Client: The target is small nuclear ribonucleoprotein F, with this sequence: QSLPLNPKPFLNGLTGKPVMVKLKWGMEYKGYLVSVDGYMNMQLANTEEYIDGALSGHLGEVLIRCNNVLYIRGVEEEEEDGEMRE

The starting minibinder is: SINVLFFMEIILQGKKVMLSNNMIISEGEDGKWHPNISEEVEYFFTDEDISEEEIEEILSDPEVQEAIEEAKEDLIEEAKEEAEAILQEYLNSQ

In silico complex, binder last:
């Protein structure tokens, strides 16, 4: 069934949270999901790139076209939200 | 639980179509993690210039219906293939 392009509730629920995005080409990006547009293109912040499981760089802001994405999932925060102290 | 959204793009009669499905990997009462991969694959046309009438015409073609079903199966298989790796990456990040 085809519907107008709307962000899926799943993606909206991840906005502002850390995510892992894996591309069809094997690269992985870990960062905070800043925004998702109506075509499900994704903007990440504080982004780390992983190639073959190894950290390859810190990219800052990255725009990921949805057609390149294999999957997206949420990841546990590393104390960036609310400065968890214990 | 780990909630994962998978994507696949295909071309149907020159128009872009995005398929998606969900996978949930959760810890059962046995302490082991189990993937649950949805077999309900959603799809939608992503072309800006496509009309609802054009969509209906494209979807009426039996070859298009067959291609969609094949793509759905491919997406589900990809999710199955990725499930263990996703779980391991998640556990290693804990």

Consultant: All the structures and binding effects discussed here are computed predictions, not laboratory measurements.

Client: Imagine a binder that differs from the starting one only by Met18→His. How does its affinity compare?

Consultant: Predicted affinity is lower. Met18, on the binder's second strand, rests against the target's Cys66 and Asn67, and with histidine there is no reliable model of the complex. A flexible, nonpolar chain may fit this spot better than a rigid, polar ring. The starting design remains the parent sequence.

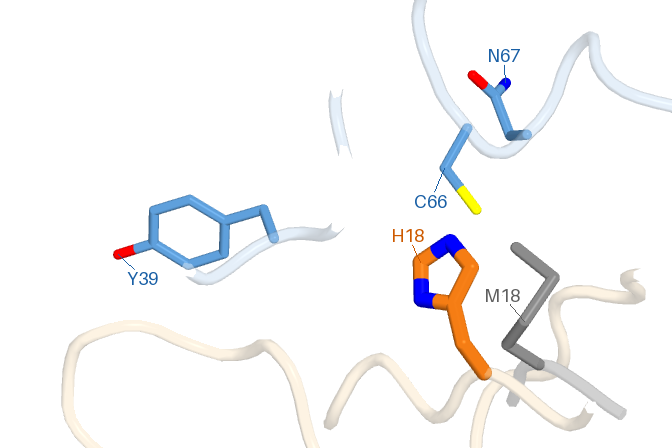
Met18→His beside the target's Tyr39, Cys66 and Asn67, with the old side chain gray, the new one orange and target residues blue. The close-ups each come from a single predicted structure, whose polar contacts are dashed; the text goes by what most predictions agree on, which may be fewer bonds.

Client: Is binding preserved with Glu42→Arg and Glu82→Leu together?

Consultant: It is predicted to be essentially preserved, but in a different pose. Originally, Glu42 on the binder's fourth strand forms a salt bridge with the target's Lys8, while Glu82 on its second helix pairs with the target's Lys22 and lies against Leu70. Now Arg42 pairs with the target's Glu49, and Leu82 only grazes the target's Arg65. This says little about either substitution in the original arrangement, and neither is kept.

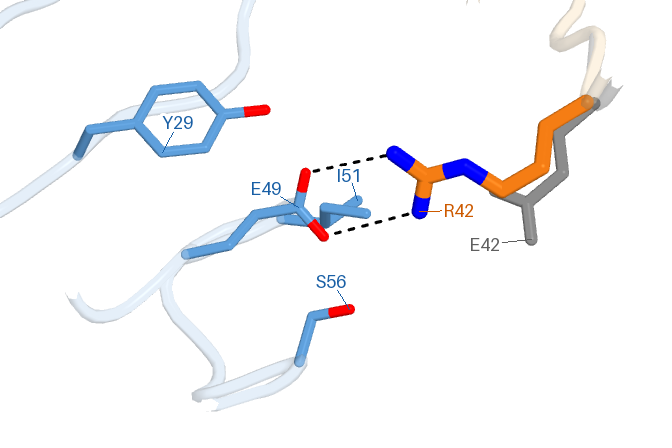
Glu42→Arg with the target's Tyr29, Glu49, Ile51 and Ser56, the old binder overlaid on the new pose.

Client: Would Met18→Asp with Glu82→Asp be a gain or a loss?

Consultant: A large predicted loss, with no dependable pose. Aspartate puts a charge where the binder's Met18 meets the target's Cys66 and Asn67. At binder position 82 it keeps the charge but shortens the reach toward the target's Lys22 and Leu70. Either could be responsible.

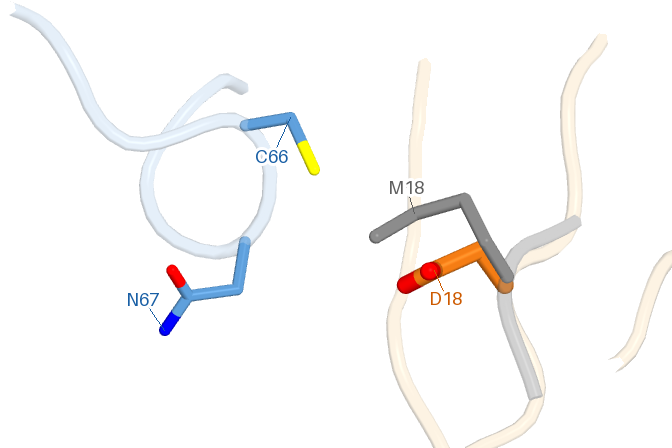
Met18→Asp near the target's Cys66 and Asn67, the variant overlaid on the earlier pose.

Client: How does affinity compare with Glu42→Lys alone?

Consultant: It is predicted to be far lower, and the binder has no convincing placement. The substitution turns the salt bridge partner of the target's Lys8 into a like charge, which plausibly disfavors the original pose. Arginine is positive too, but that variant has a second substitution and sits differently.

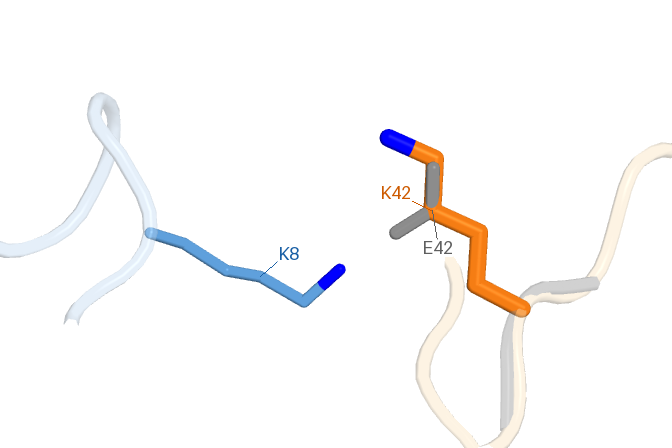
Glu42→Lys near the target's Lys8, the variant overlaid on the earlier pose.

Client: Does binding hold up with Asn22→Met?

Consultant: It holds up and improves greatly in the prediction. Asn22, on the binder's second strand, has no consistent contact, whereas methionine settles against the target's Phe10. Its long, nonpolar chain suits an aromatic ring, and probably extends the hydrophobic patch that the binder's Leu5 already makes there. This variant becomes the parent sequence.

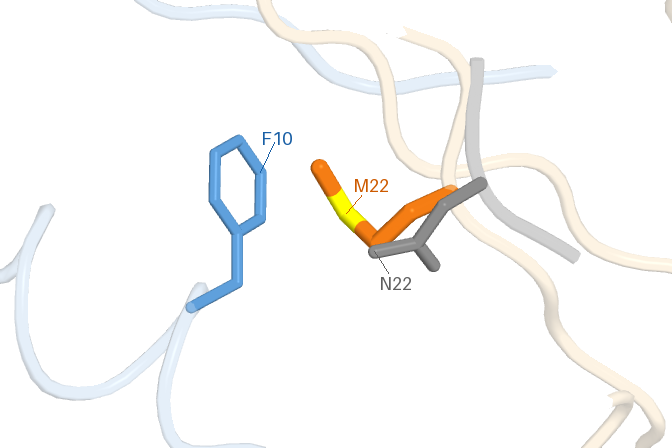
Asn22→Met beside the target's Phe10.

Client: Is Met8→Pro with Met22→Asn a gain or a loss?

Consultant: A large computed loss, leaving no trustworthy pose. Restoring asparagine gives up the side chain that lies against the target's Phe10. Met8, on the binder's first strand, has no lasting contact, but proline lacks a backbone NH and could distort the strand that pairs with the target. The step cannot separate these effects.

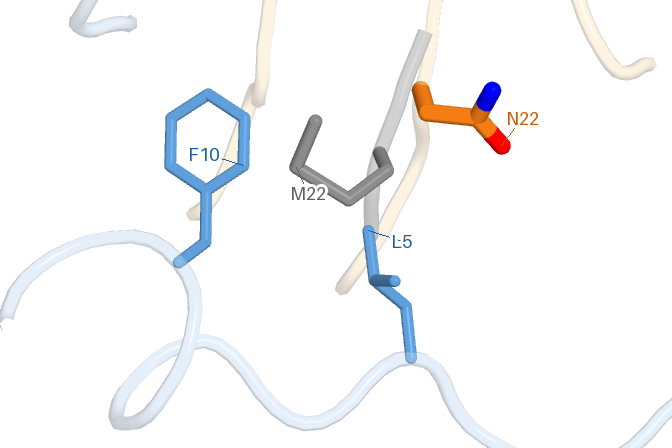
Met22→Asn near the target's Leu5 and Phe10.

Client: Imagine Phe7→Leu and Gln13→Arg together. How does affinity compare with the parent sequence?

Consultant: Predicted affinity is higher. Phe7, on the binder's first strand, touches the target's Met40, Met42, Val69 and Ile72. Leucine keeps the Val69 contact and the backbone hydrogen bond to the target's Leu70, and the binder's Phe44 gains a contact with the target's Pro7. Binder position 13, in a loop, has no stable contact before or after. A smaller side chain at 7 may let the surfaces settle together, but neither substitution is isolated. Both enter the parent sequence.

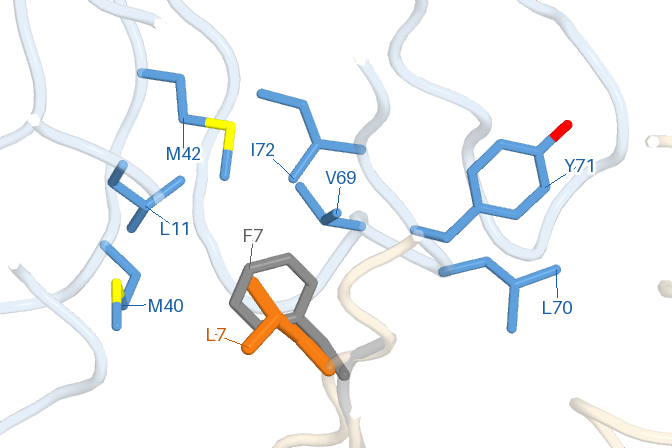
Phe7→Leu among the target's Leu11, Met40, Met42, Val69, Leu70, Tyr71 and Ile72.

Client: Is binding preserved with Met8→Gln?

Consultant: Preserved and improved, the prediction says. Where methionine has no regular partner, glutamine forms a hydrogen bond with the target's Lys24. Its amide oxygen is a natural acceptor for lysine, which presumably outweighs a contact lost between the binder's Thr46 and the target's Tyr39. Gln8 joins the parent sequence.

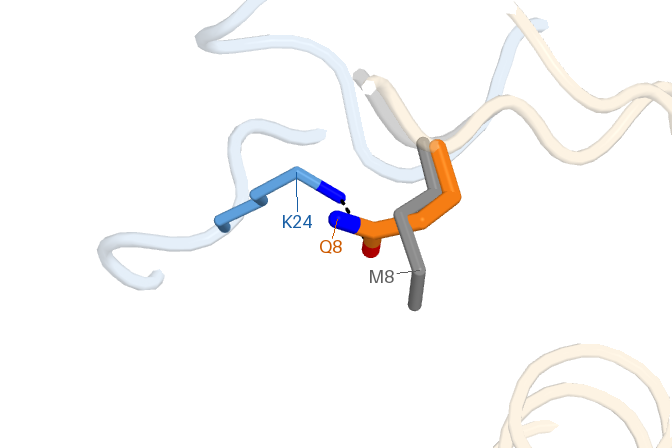
Met8→Gln beside the target's Lys24.

Client: Would Ile2→Val with Phe6→Leu be a gain or a loss?

Consultant: A large predicted loss. Both sit on the binder's first strand. Val2 makes firmer contact with the target's Arg73 than isoleucine does, but Leu6 only brushes the target's Leu70 and Tyr71, which phenylalanine lies against. The salt bridge from the binder's Glu89 to the target's Arg73 also disappears. Losing the ring is a plausible cause, though this step alone cannot show that.

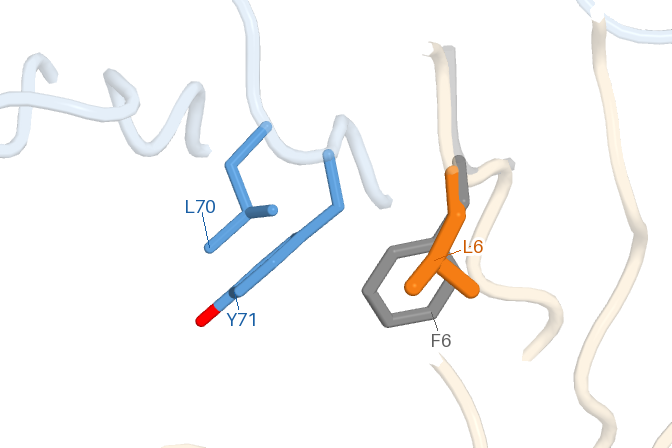
Phe6→Leu beside the target's Leu70 and Tyr71.

Client: What happens to affinity with Glu82→Lys and Tyr90→Trp?

Consultant: Modelled affinity is much lower. Lys82 still lies against the target's Leu70, but the salt bridge to the target's Lys22 is gone, and the charges are now alike. Farther along the binder's second helix, Tyr90 skims the target's Arg73 and Glu76, and tryptophan skims only Arg73. The binder's Glu89 again loses its salt bridge to that arginine. Repulsion may contribute, but so may the larger ring.

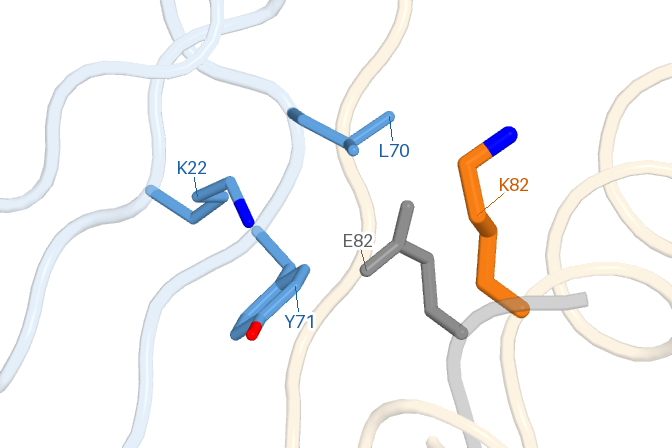
Glu82→Lys near the target's Lys22, Leu70 and Tyr71.

Client: Is binding preserved with Leu5→Ser?

Consultant: No, it is predicted to be sharply reduced. Leu5, on the binder's first strand, nestles among the target's Pro7, Phe10, Leu11 and Ile72. Serine retains the backbone hydrogen bond to Ile72, but its packing shrinks to Phe10 alone. It is probably too small and polar to fill this hydrophobic pocket.

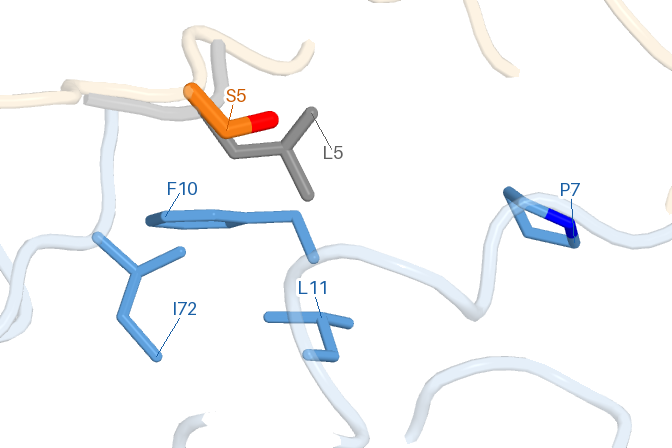
Leu5→Ser among the target's Pro7, Phe10, Leu11 and Ile72.

Client: Is Phe6→Ser a gain or a loss?

Consultant: A large loss in the prediction, with no credible pose. A short hydroxyl side chain offers little to replace the ring lying against the target's Leu70 and Tyr71, so that surface is probably left poorly covered.

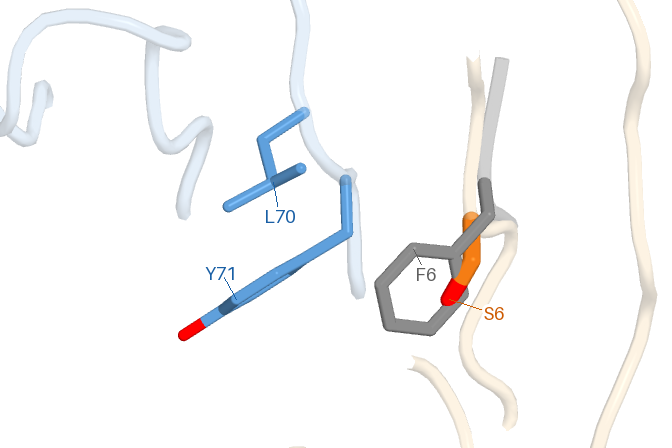
Phe6→Ser near the target's Leu70 and Tyr71.

Client: Imagine only Leu5→Asn. How does affinity compare?

Consultant: Predicted affinity is far lower. Like serine, asparagine keeps the backbone bond to the target's Ile72 and the contact with Phe10, but gives up the rest of the pocket. The pose also shifts: the binder's Asn3 and Met22 leave the target's Phe10, while the binder's Leu7 meets that ring and its Ile2 meets the target's Arg73. Asparagine is close to leucine in size, which suggests that the pocket needs nonpolar character as well as bulk.

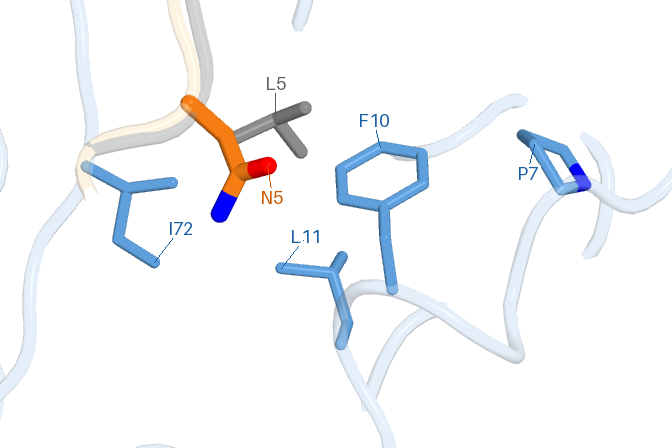
Leu5→Asn among the target's Pro7, Phe10, Leu11 and Ile72.

Client: Does binding survive Ser20→Trp?

Consultant: Yes, it is predicted to be essentially unchanged. Ser20, on the binder's second strand, hardly reaches the target's Pro7, while tryptophan rests on both Asn6 and Pro7. The binder's Glu48 also gains a hydrogen bond to the target's Tyr39, and its Glu82 gains packing against the target's Lys22. The contacts do not explain why this brings no benefit. The parent sequence keeps serine.

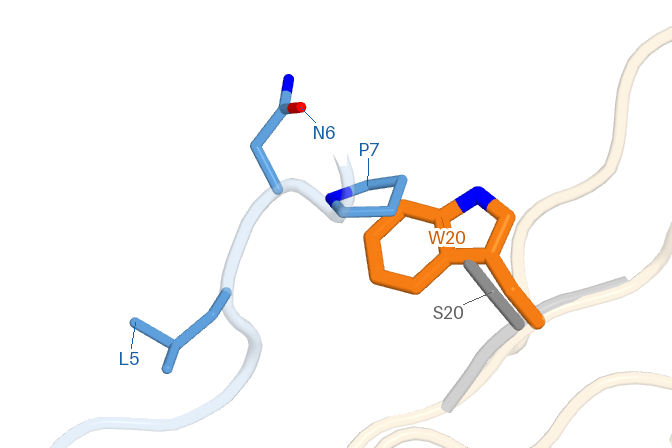
Ser20→Trp near the target's Leu5, Asn6 and Pro7.

Client: Would Phe6→Leu by itself be a gain or a loss?

Consultant: A large predicted loss. Leucine still meets the target's Tyr71 but no longer packs against its Leu70. This substitution is therefore damaging even without Ile2→Val. Taken with the serine result, it suggests that hydrophobicity alone is insufficient and that a broad ring is needed to span both residues.

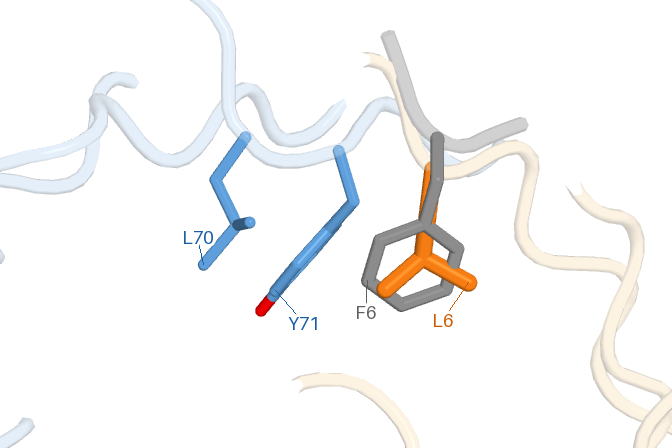
Phe6→Leu alone, beside the target's Leu70 and Tyr71.

Client: And how does affinity compare with Glu82→Gln?

Consultant: Predicted affinity is roughly unchanged. Glutamine stays against the target's Leu70 and replaces the salt bridge to the target's Lys22 with a hydrogen bond. The negative charge thus appears dispensable when a polar group of the same reach takes its place. The parent sequence keeps glutamate.

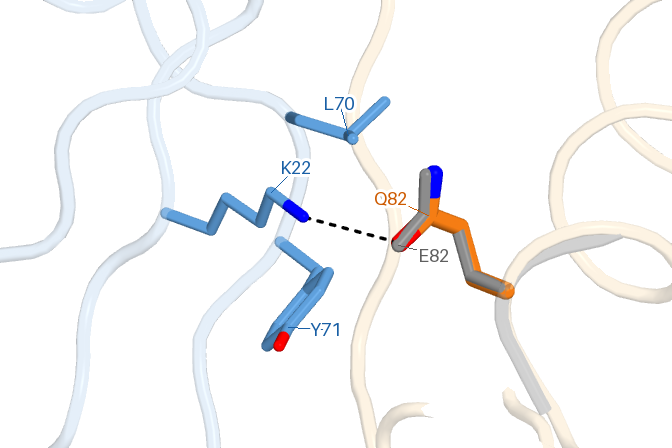
Glu82→Gln near the target's Lys22, Leu70 and Tyr71.

Client: Which design comes out best overall?

Consultant: The one carrying Phe7→Leu, Met8→Gln, Gln13→Arg and Asn22→Met. It is predicted to bind far better than the starting design, with a confidently modelled interface. Its sequence is: SINVLFLQEIILRGKKVMLSNMMIISEGEDGKWHPNISEEVEYFFTDEDISEEEIEEILSDPEVQEAIEEAKEDLIEEAKEEAEAILQEYLNSQ

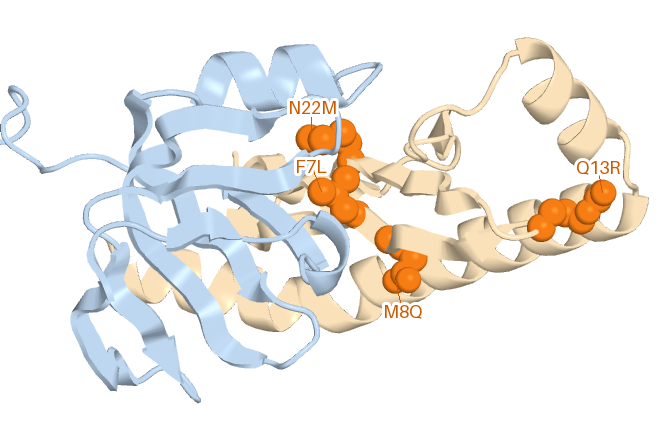
The final complex, with the target pale blue, the binder pale orange and the side chains that differ from the start as orange spheres.

Client: What does this target want from a binder?

Consultant: The predictions favor a strand that pairs with the target's backbone at Leu70 and Ile72, with well-fitted hydrophobic side chains on both faces. On the binder, that means leucine at 5 for the pocket around the target's Phe10, phenylalanine at 6 across the target's Leu70 and Tyr71, and methionine at 22 against that same Phe10. Methionine is also favored over histidine at binder position 18, by the target's Cys66. Leucine at 7 fits against the target's Met40 and Val69, though its benefit cannot be separated from that of the binder's Arg13.

Around this core, the predictions favor polar partners for the target's basic residues: glutamine at binder position 8 for Lys24, and glutamate or glutamine at 82 for Lys22. The binder's Glu89 pairs with the target's Arg73, but no step changes it directly.

They disfavor polar side chains at binder position 5, smaller ones at 6 and lysine at 42. Proline at 8 and aspartate or lysine at 82 are suspect, though each appears only alongside another substitution. Extra contact, as with tryptophan at 20, does not by itself raise predicted affinity.